Binder variants against the hydrogenase assembly protein HypC

The target was HypC from Thermoprotei: MCLGVPAKVLRVWSVGELRYAEVDLGGLSKEVILALDEPVNEGDYVIVHAGMGISKIKEEEVEETLKIWEDLYNQGLHIEQ

The starting design was a 77-residue minibinder: SKILSKEELIEYMRVFLQDVKNHATVEEVLDESNRPETIRRHSDALKRHDPSLSDEDAEDIVEDAILFLRIVRNRLN

The two are predicted to dock like this:
């Protein structure tokens, strides 16, 4: 399992043999190249690493991934708000 | 770019978060006008922690870390 940033696919297009997606990263829209072998459709979730979509993730697994990140945030920053 | 194990990712994220706590703020890190300096600063911290990291790998890790901070902050607000 690759631990990365989950993003929702907003749209997909191709230029030649390369596939691209516009993804939603927590309110920020970003274009990424798709570096995975499976079809990617609007509404899918992908893991983003180094500006590339590297795998698909199921919607139910997005929450698990975000919990790992929240735990790291809470452990690492211990921020007094 | 380098594919990290779960343990390596957690290790580097902790180093990054500590560096933000000690030398910056979350608001500063998420400010797009500061992005190149933010990447440079915190990738330098990663390379001090693990000198085997290339510049490119350290910068890629910091890019991921910034994205995760944005998502987590939005969820906590």
């Amino acid at each position: 399992m690759c631990l990365g940033v989950p993003a929702k696919v907003l749209r997909v297009w191709s230029v030649g043999e390369l596939r691209y997606a516009e993804v939603d990263l927590g309110g920020l829209s970003k274009e990424v190249i798709l570096a995975l072998d499976e079809p990617v459709n609007e509404g899918d979730y992908v893991i983003v690493h180094a500006g590339m979509g590297i795998s698909k993730i199921k919607e139910e697994e997005v929450e698990e991934t975000l919990k790992i990140w929240e735990d790291l945030y809470n452990q690492g920053l211990h921020i007094e708000q | 770019s380098k594919i990290l194990s779960k343990e390596e990712l957690i290790e580097y994220m902790r180093v990054f978060l500590q560096d933000v706590k000690n030398h910056a703020t979350v608001e500063e890190v998420l400010d797009e006008s500061n992005r190149p300096e933010t990447i440079r600063r915190h990738s330098d911290a990663l390379k001090r922690h693990d000198p085997s990291l290339s510049d490119e790998d350290a910068e890629d890790i910091v890019e991921d870390a910034i994205l995760f901070l944005r998502i987590v902050r939005n969820r906590l607000n």

All structures and effects on binding described here were predicted computationally, and none was measured in a laboratory.

1. With binder Ile3 to Met and Lys21 to Arg installed, the design was predicted to be a superior binder. In the N-terminal loop, Ile3 had made no lasting contact, whereas Met3 lay against target Leu3, Gly4 and Ile47. Binder Ser1 and Leu4 also reached target Met1, and binder Lys2 formed a backbone hydrogen bond with target Cys2. In helix 1, Arg21 touched target Leu77 as the lysine had. The loop seemed the likelier source of the gain, but this trial did not separate the edits. Both were carried forward.

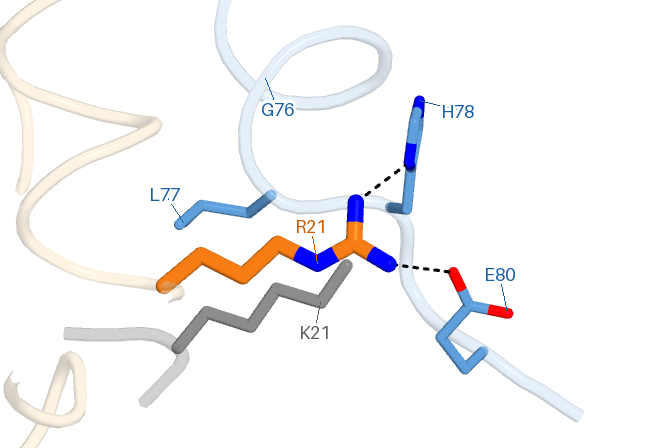
Binder Lys21 to Arg near target Gly76, Leu77 and His78, with the old side chain gray, the new one orange and target residues blue. Only one of the repeated predictions is pictured each time, with dashes for its possible hydrogen bonds; some don't hold up in repeat predictions, and the text doesn't count them.

2. Binder Met3 to Arg and Ile10 to Pro were together expected to weaken the complex. Arg3 lost the methionine's contacts, and binder Lys2 and Leu4 lost their backbone bonds to target Cys2. In helix 1, Pro10 kept target Leu72 but gave up Ile68. A charge on a nonpolar patch or a proline within a helix could each have done harm.

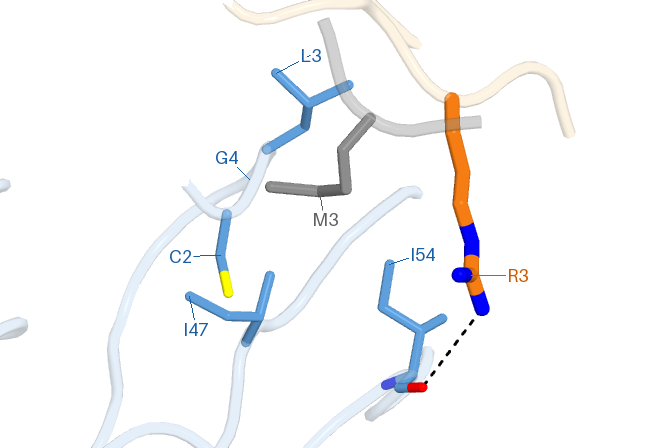
Binder Met3 to Arg, with target Leu3, Gly4 and Ile47.

3. Following binder Met3 to Leu, the target was predicted to be bound about as well as by the best design so far. The new leucine held target Ile47 but not target Leu3 or Gly4, suggesting that a hydrophobic side chain reaching Ile47 sufficed. Met3 was retained.

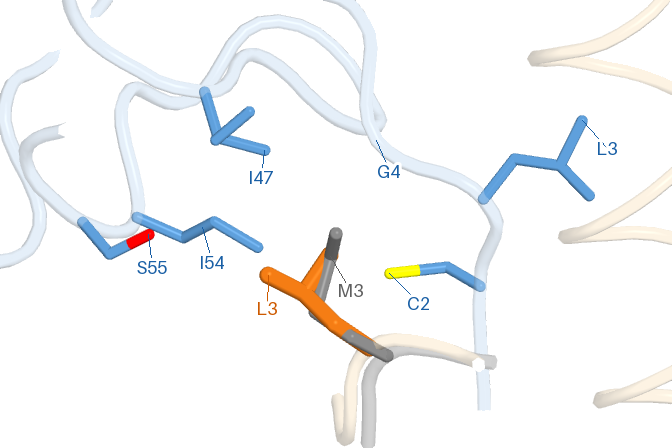
Binder Met3 to Leu, with target Gly4, Ile47 and Ile54.

4. Benchmarked against the best design so far, the variant with Asp60 to Leu and Asp64 to Ser in helix 4 ranked lower for predicted binding. Leu60 still rested on target His49. Asp64 had hydrogen-bonded to that histidine and to the backbone of target Leu3 and Gly4, whereas Ser64 merely touched Leu3. The binder's N-terminal loop also lost its bonds to target Cys2. Removal of the Asp64 carboxylate was a plausible cause, though either edit could have contributed.

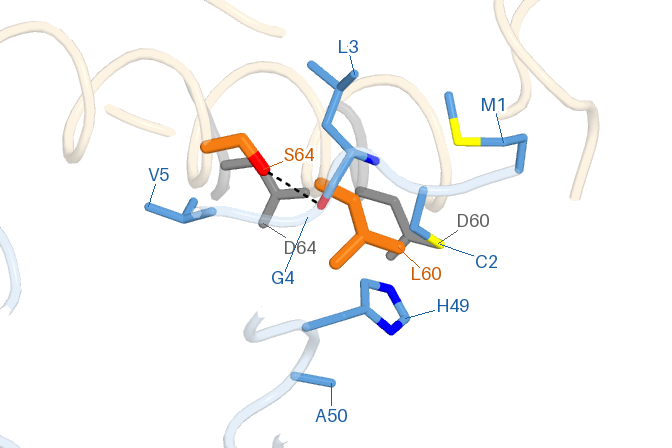
Binder Asp60 to Leu and Asp64 to Ser, with target Leu3, Gly4 and His49.

5. With binder Lys6 to Ile and Arg75 to Tyr installed, the design was modelled as an inferior binder. Lys6 in helix 1 had formed a salt bridge with target Glu64, and Arg75 in helix 4 had paired with target Glu63 and Glu70. Neither replacement offered these acidic residues a positive charge. The variant could not be placed reliably on the target, so its contacts remained unknown.

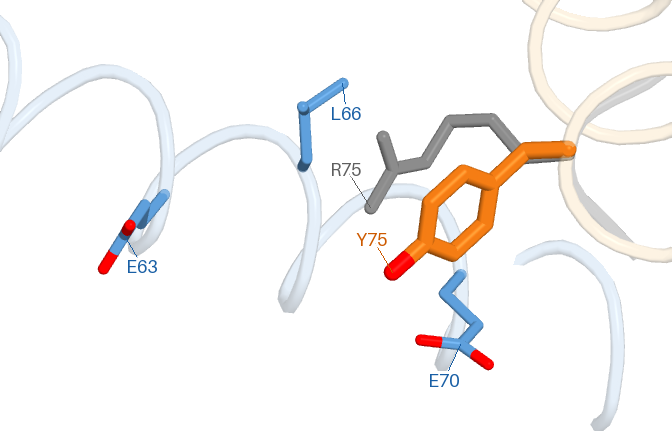
Binder Arg75 to Tyr, with target Glu63, Leu66 and Glu70.

6. Binder Asp60 to Val was expected to weaken the complex. The aspartate had rested against target His49, while valine only grazed His49 and Ala50. The binder's N-terminal loop also lost contacts with target Met1, Cys2 and Ile47. Valine may have fitted poorly because it is nonpolar and its branched shape is unfavorable in helices.

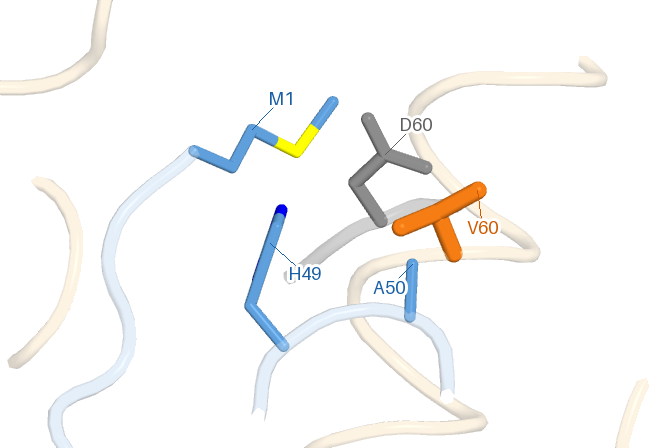
Binder Asp60 to Val, with target Met1, His49 and Ala50.

7. Following binder Asp64 to Ile, the target was predicted to be bound less well than by the best design so far. Ile64 touched target Leu3 and Gly4 but could not reproduce the hydrogen bonds to their backbone or to His49, and the binder's N-terminal loop again lost contacts. Nonpolar bulk was apparently no substitute for a hydrogen-bond acceptor here.

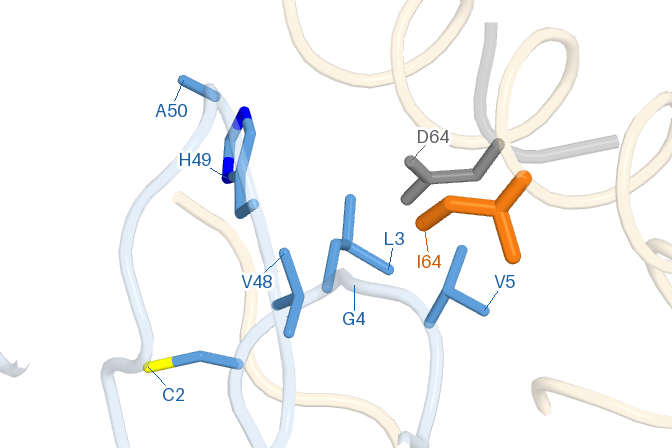
Binder Asp64 to Ile, with target Leu3, Gly4 and His49.

8. Against the best design so far, the Phe68 to Met variant ranked higher for predicted binding. In binder helix 4, Phe68 had contacted only target Trp69. Met68 kept that contact and reached target Val5 and Pro6, while binder Met3 gained target Ile54. The flexible chain probably fitted this nonpolar site better than a rigid ring. The edit was carried forward.

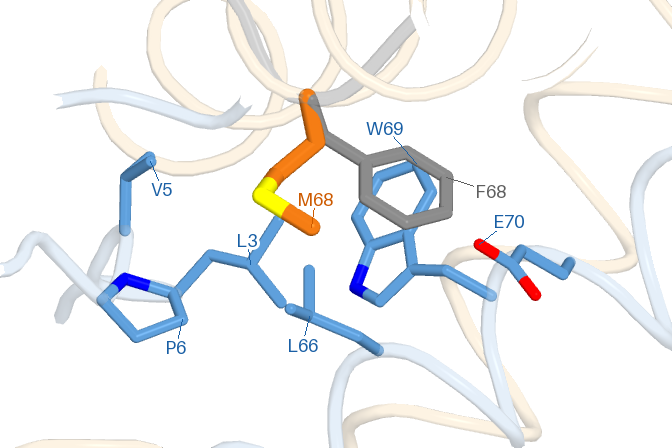
Binder Phe68 to Met, with target Val5, Pro6 and Trp69.

9. With binder Met68 to Gln installed, the design was predicted to be a far poorer binder. Gln68 kept target Val5 and Trp69 but exchanged Pro6 for Tyr73. A few contacts appeared elsewhere, while the bond from binder Lys2 to target Cys2 disappeared. Since glutamine is close to methionine in size, the likely cost was placing a polar amide among hydrophobic side chains.

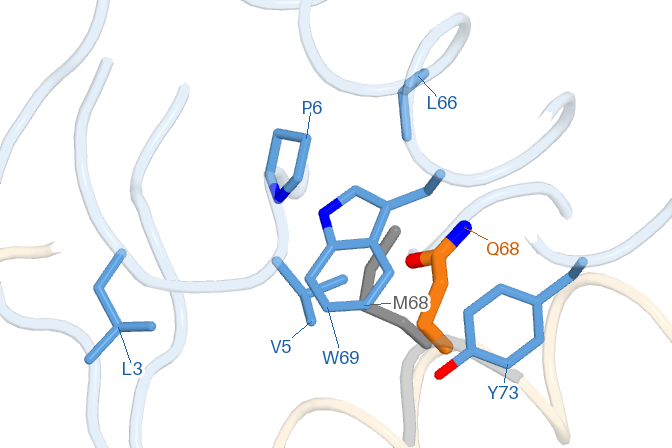
Binder Met68 to Gln, with target Val5, Pro6, Trp69 and Tyr73.

10. Binder Met68 to Ser was expected to weaken the complex. Ser68 touched target Trp69 and hydrogen-bonded to Tyr73, but no longer reached Val5 or Pro6. The new bond apparently did not repay the lost nonpolar packing, and Met68 stayed.

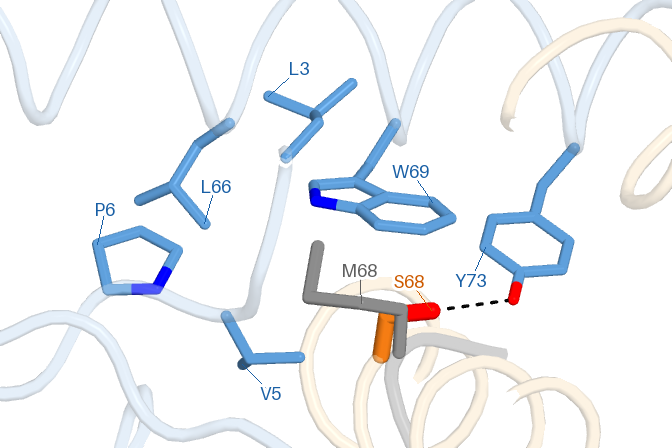
Binder Met68 to Ser, with target Val5, Pro6, Trp69 and Tyr73.

11. Following binder Met13 to Ala, the target was predicted to be bound far better than by the best design so far. In helix 1, Met13 had contacted target Leu3, Trp69 and Leu72. Ala13 touched only Trp69, which binder Leu17 now reached too. The smaller side chain may have let the helix settle against the tryptophan, although the contacts alone did not explain so large a gain. The edit was carried forward.

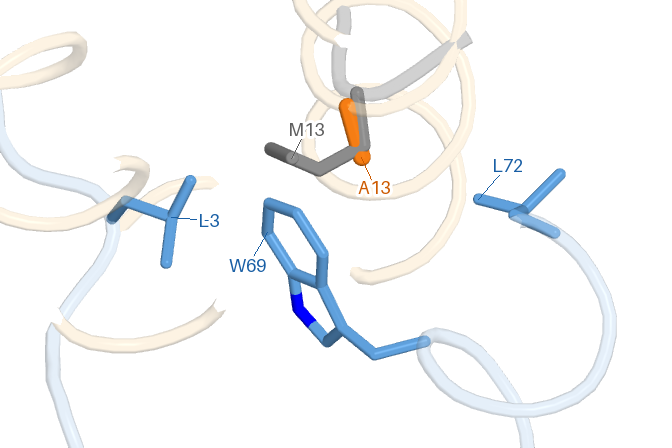
Binder Met13 to Ala, with target Leu3, Trp69 and Leu72.

12. Benchmarked against the best design so far, the variant with Glu8 to Tyr and Arg21 to Asn ranked about equally for predicted binding. In binder helix 1, Glu8 had only brushed target Met1, and Tyr8 found no stable partner. Asn21 preserved the contact with target Leu77. Neither charge seemed essential, and neither edit was kept.

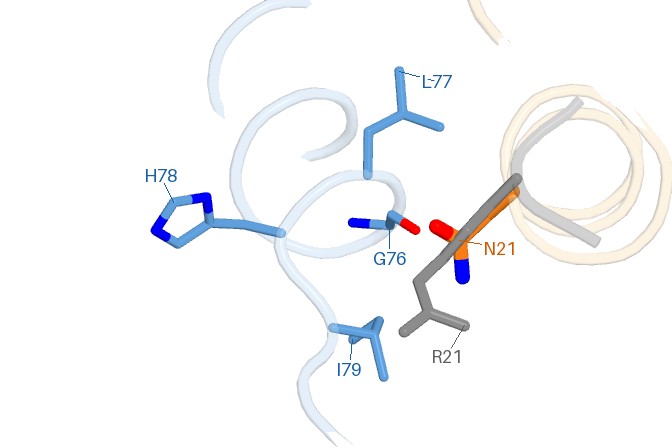
Binder Arg21 to Asn, with target Gly76, Leu77 and His78.

13. With binder Gln18 to Ser installed, the design was modelled as a roughly equivalent binder. Neither residue at this helix 1 position engaged the target consistently, and a new contact between binder Val20 and target Leu77 brought no evident benefit. Gln18 remained.

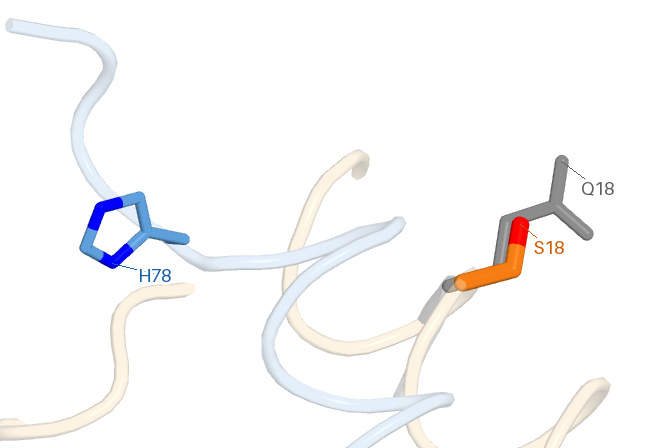
Binder Gln18 to Ser, with target His78.

14. Binder Asp64 to Val was expected to weaken the complex greatly. Val64 stayed against target Leu3 and Gly4 but lost contact with Val5 and the hydrogen bonds to His49 and the Gly4 backbone. The binder's N-terminal loop lost contacts too, as it had in the serine and isoleucine variants. This suggested that the carboxylate helped hold the target's N-terminal segment where the loop could pair with it.

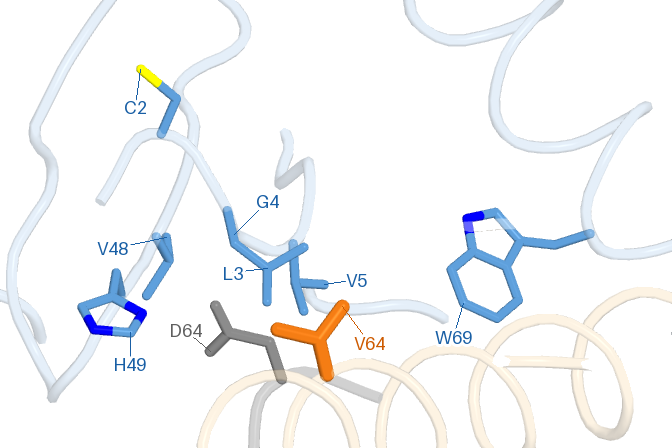
Binder Asp64 to Val, with target Leu3, Gly4, Val5 and His49.

15. Following binder Leu53 to Ile, the target was predicted to be bound about as well as by the best design so far. This loop position went from a glancing contact with target Met1 to a firmer one, which apparently mattered little. Leu53 was retained.

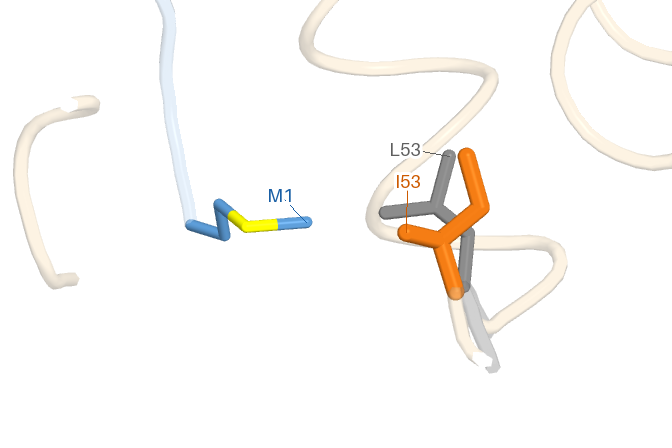
Binder Leu53 to Ile, with target Met1.

16. Compared with the best design so far, the Phe16 to Val variant ranked far lower for predicted binding. In binder helix 1, Phe16 had only skimmed target Trp69, and Val16 made no persistent contact, so direct contacts explained little. The binder's N-terminal loop lost interactions with target Met1, Cys2 and Ile47. The ring may have supported the binder's own fold.

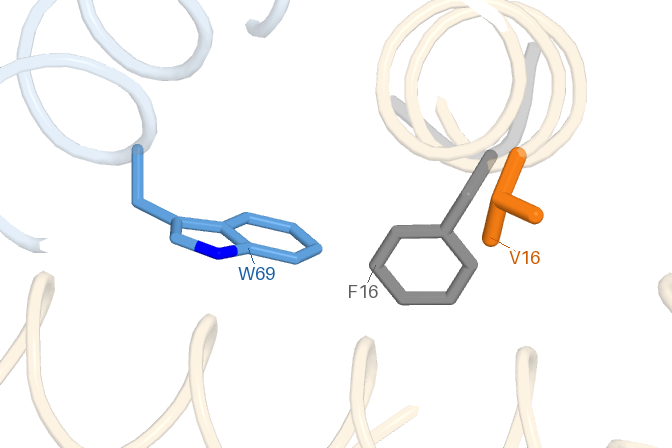
Binder Phe16 to Val, with target Trp69.

17. With binder Arg21 to Lys installed, the design was predicted to be about as good a binder as the best so far. Lysine touched target Leu77 as arginine had, although binder Ile71 lost target Gly26. Arg21 stayed, but this neutral reversal pointed to Met3 as the useful edit in trial 1.

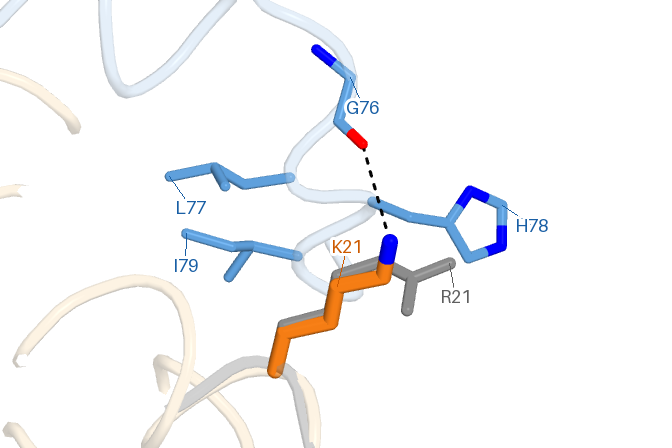
Binder Arg21 to Lys, with target Gly76, Leu77 and His78.

The best design overall came from trial 11 and ranked far above the start for predicted binding. It carried Ile3 to Met, Met13 to Ala, Lys21 to Arg and Phe68 to Met, and its interface was modelled with confidence.

Its sequence was: SKMLSKEELIEYARVFLQDVRNHATVEEVLDESNRPETIRRHSDALKRHDPSLSDEDAEDIVEDAILMLRIVRNRLN

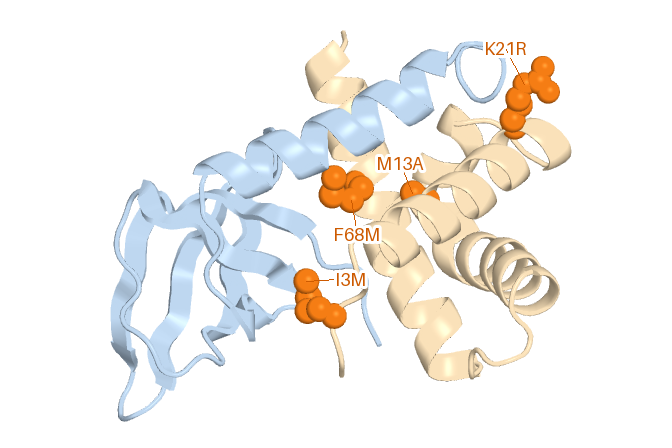
The final complex, with the target pale blue, the binder pale orange and side chains that differ from the start as orange spheres.

The predictions favored a binder whose N-terminal loop paired with the backbone of target Cys2, with methionine or leucine at binder position 3 reaching target Ile47. In helix 4, they favored Asp64 hydrogen-bonding to target His49 and the Gly4 backbone, Asp60 beside that histidine, and a flexible, nonpolar Met68 against target Val5, Pro6 and Trp69. In helix 1, they favored a small Ala13 facing target Trp69 and a bulky Phe16. Binder Lys6 and Arg75, tested only together, appeared worth keeping opposite the target's glutamates, while positions 8, 18, 21 and 53 tolerated the edits tried. The predictions argued against nonpolar replacements for binder Asp60 or Asp64, polar residues at 68, valine at 16, and the combination of arginine at 3 with proline at 10.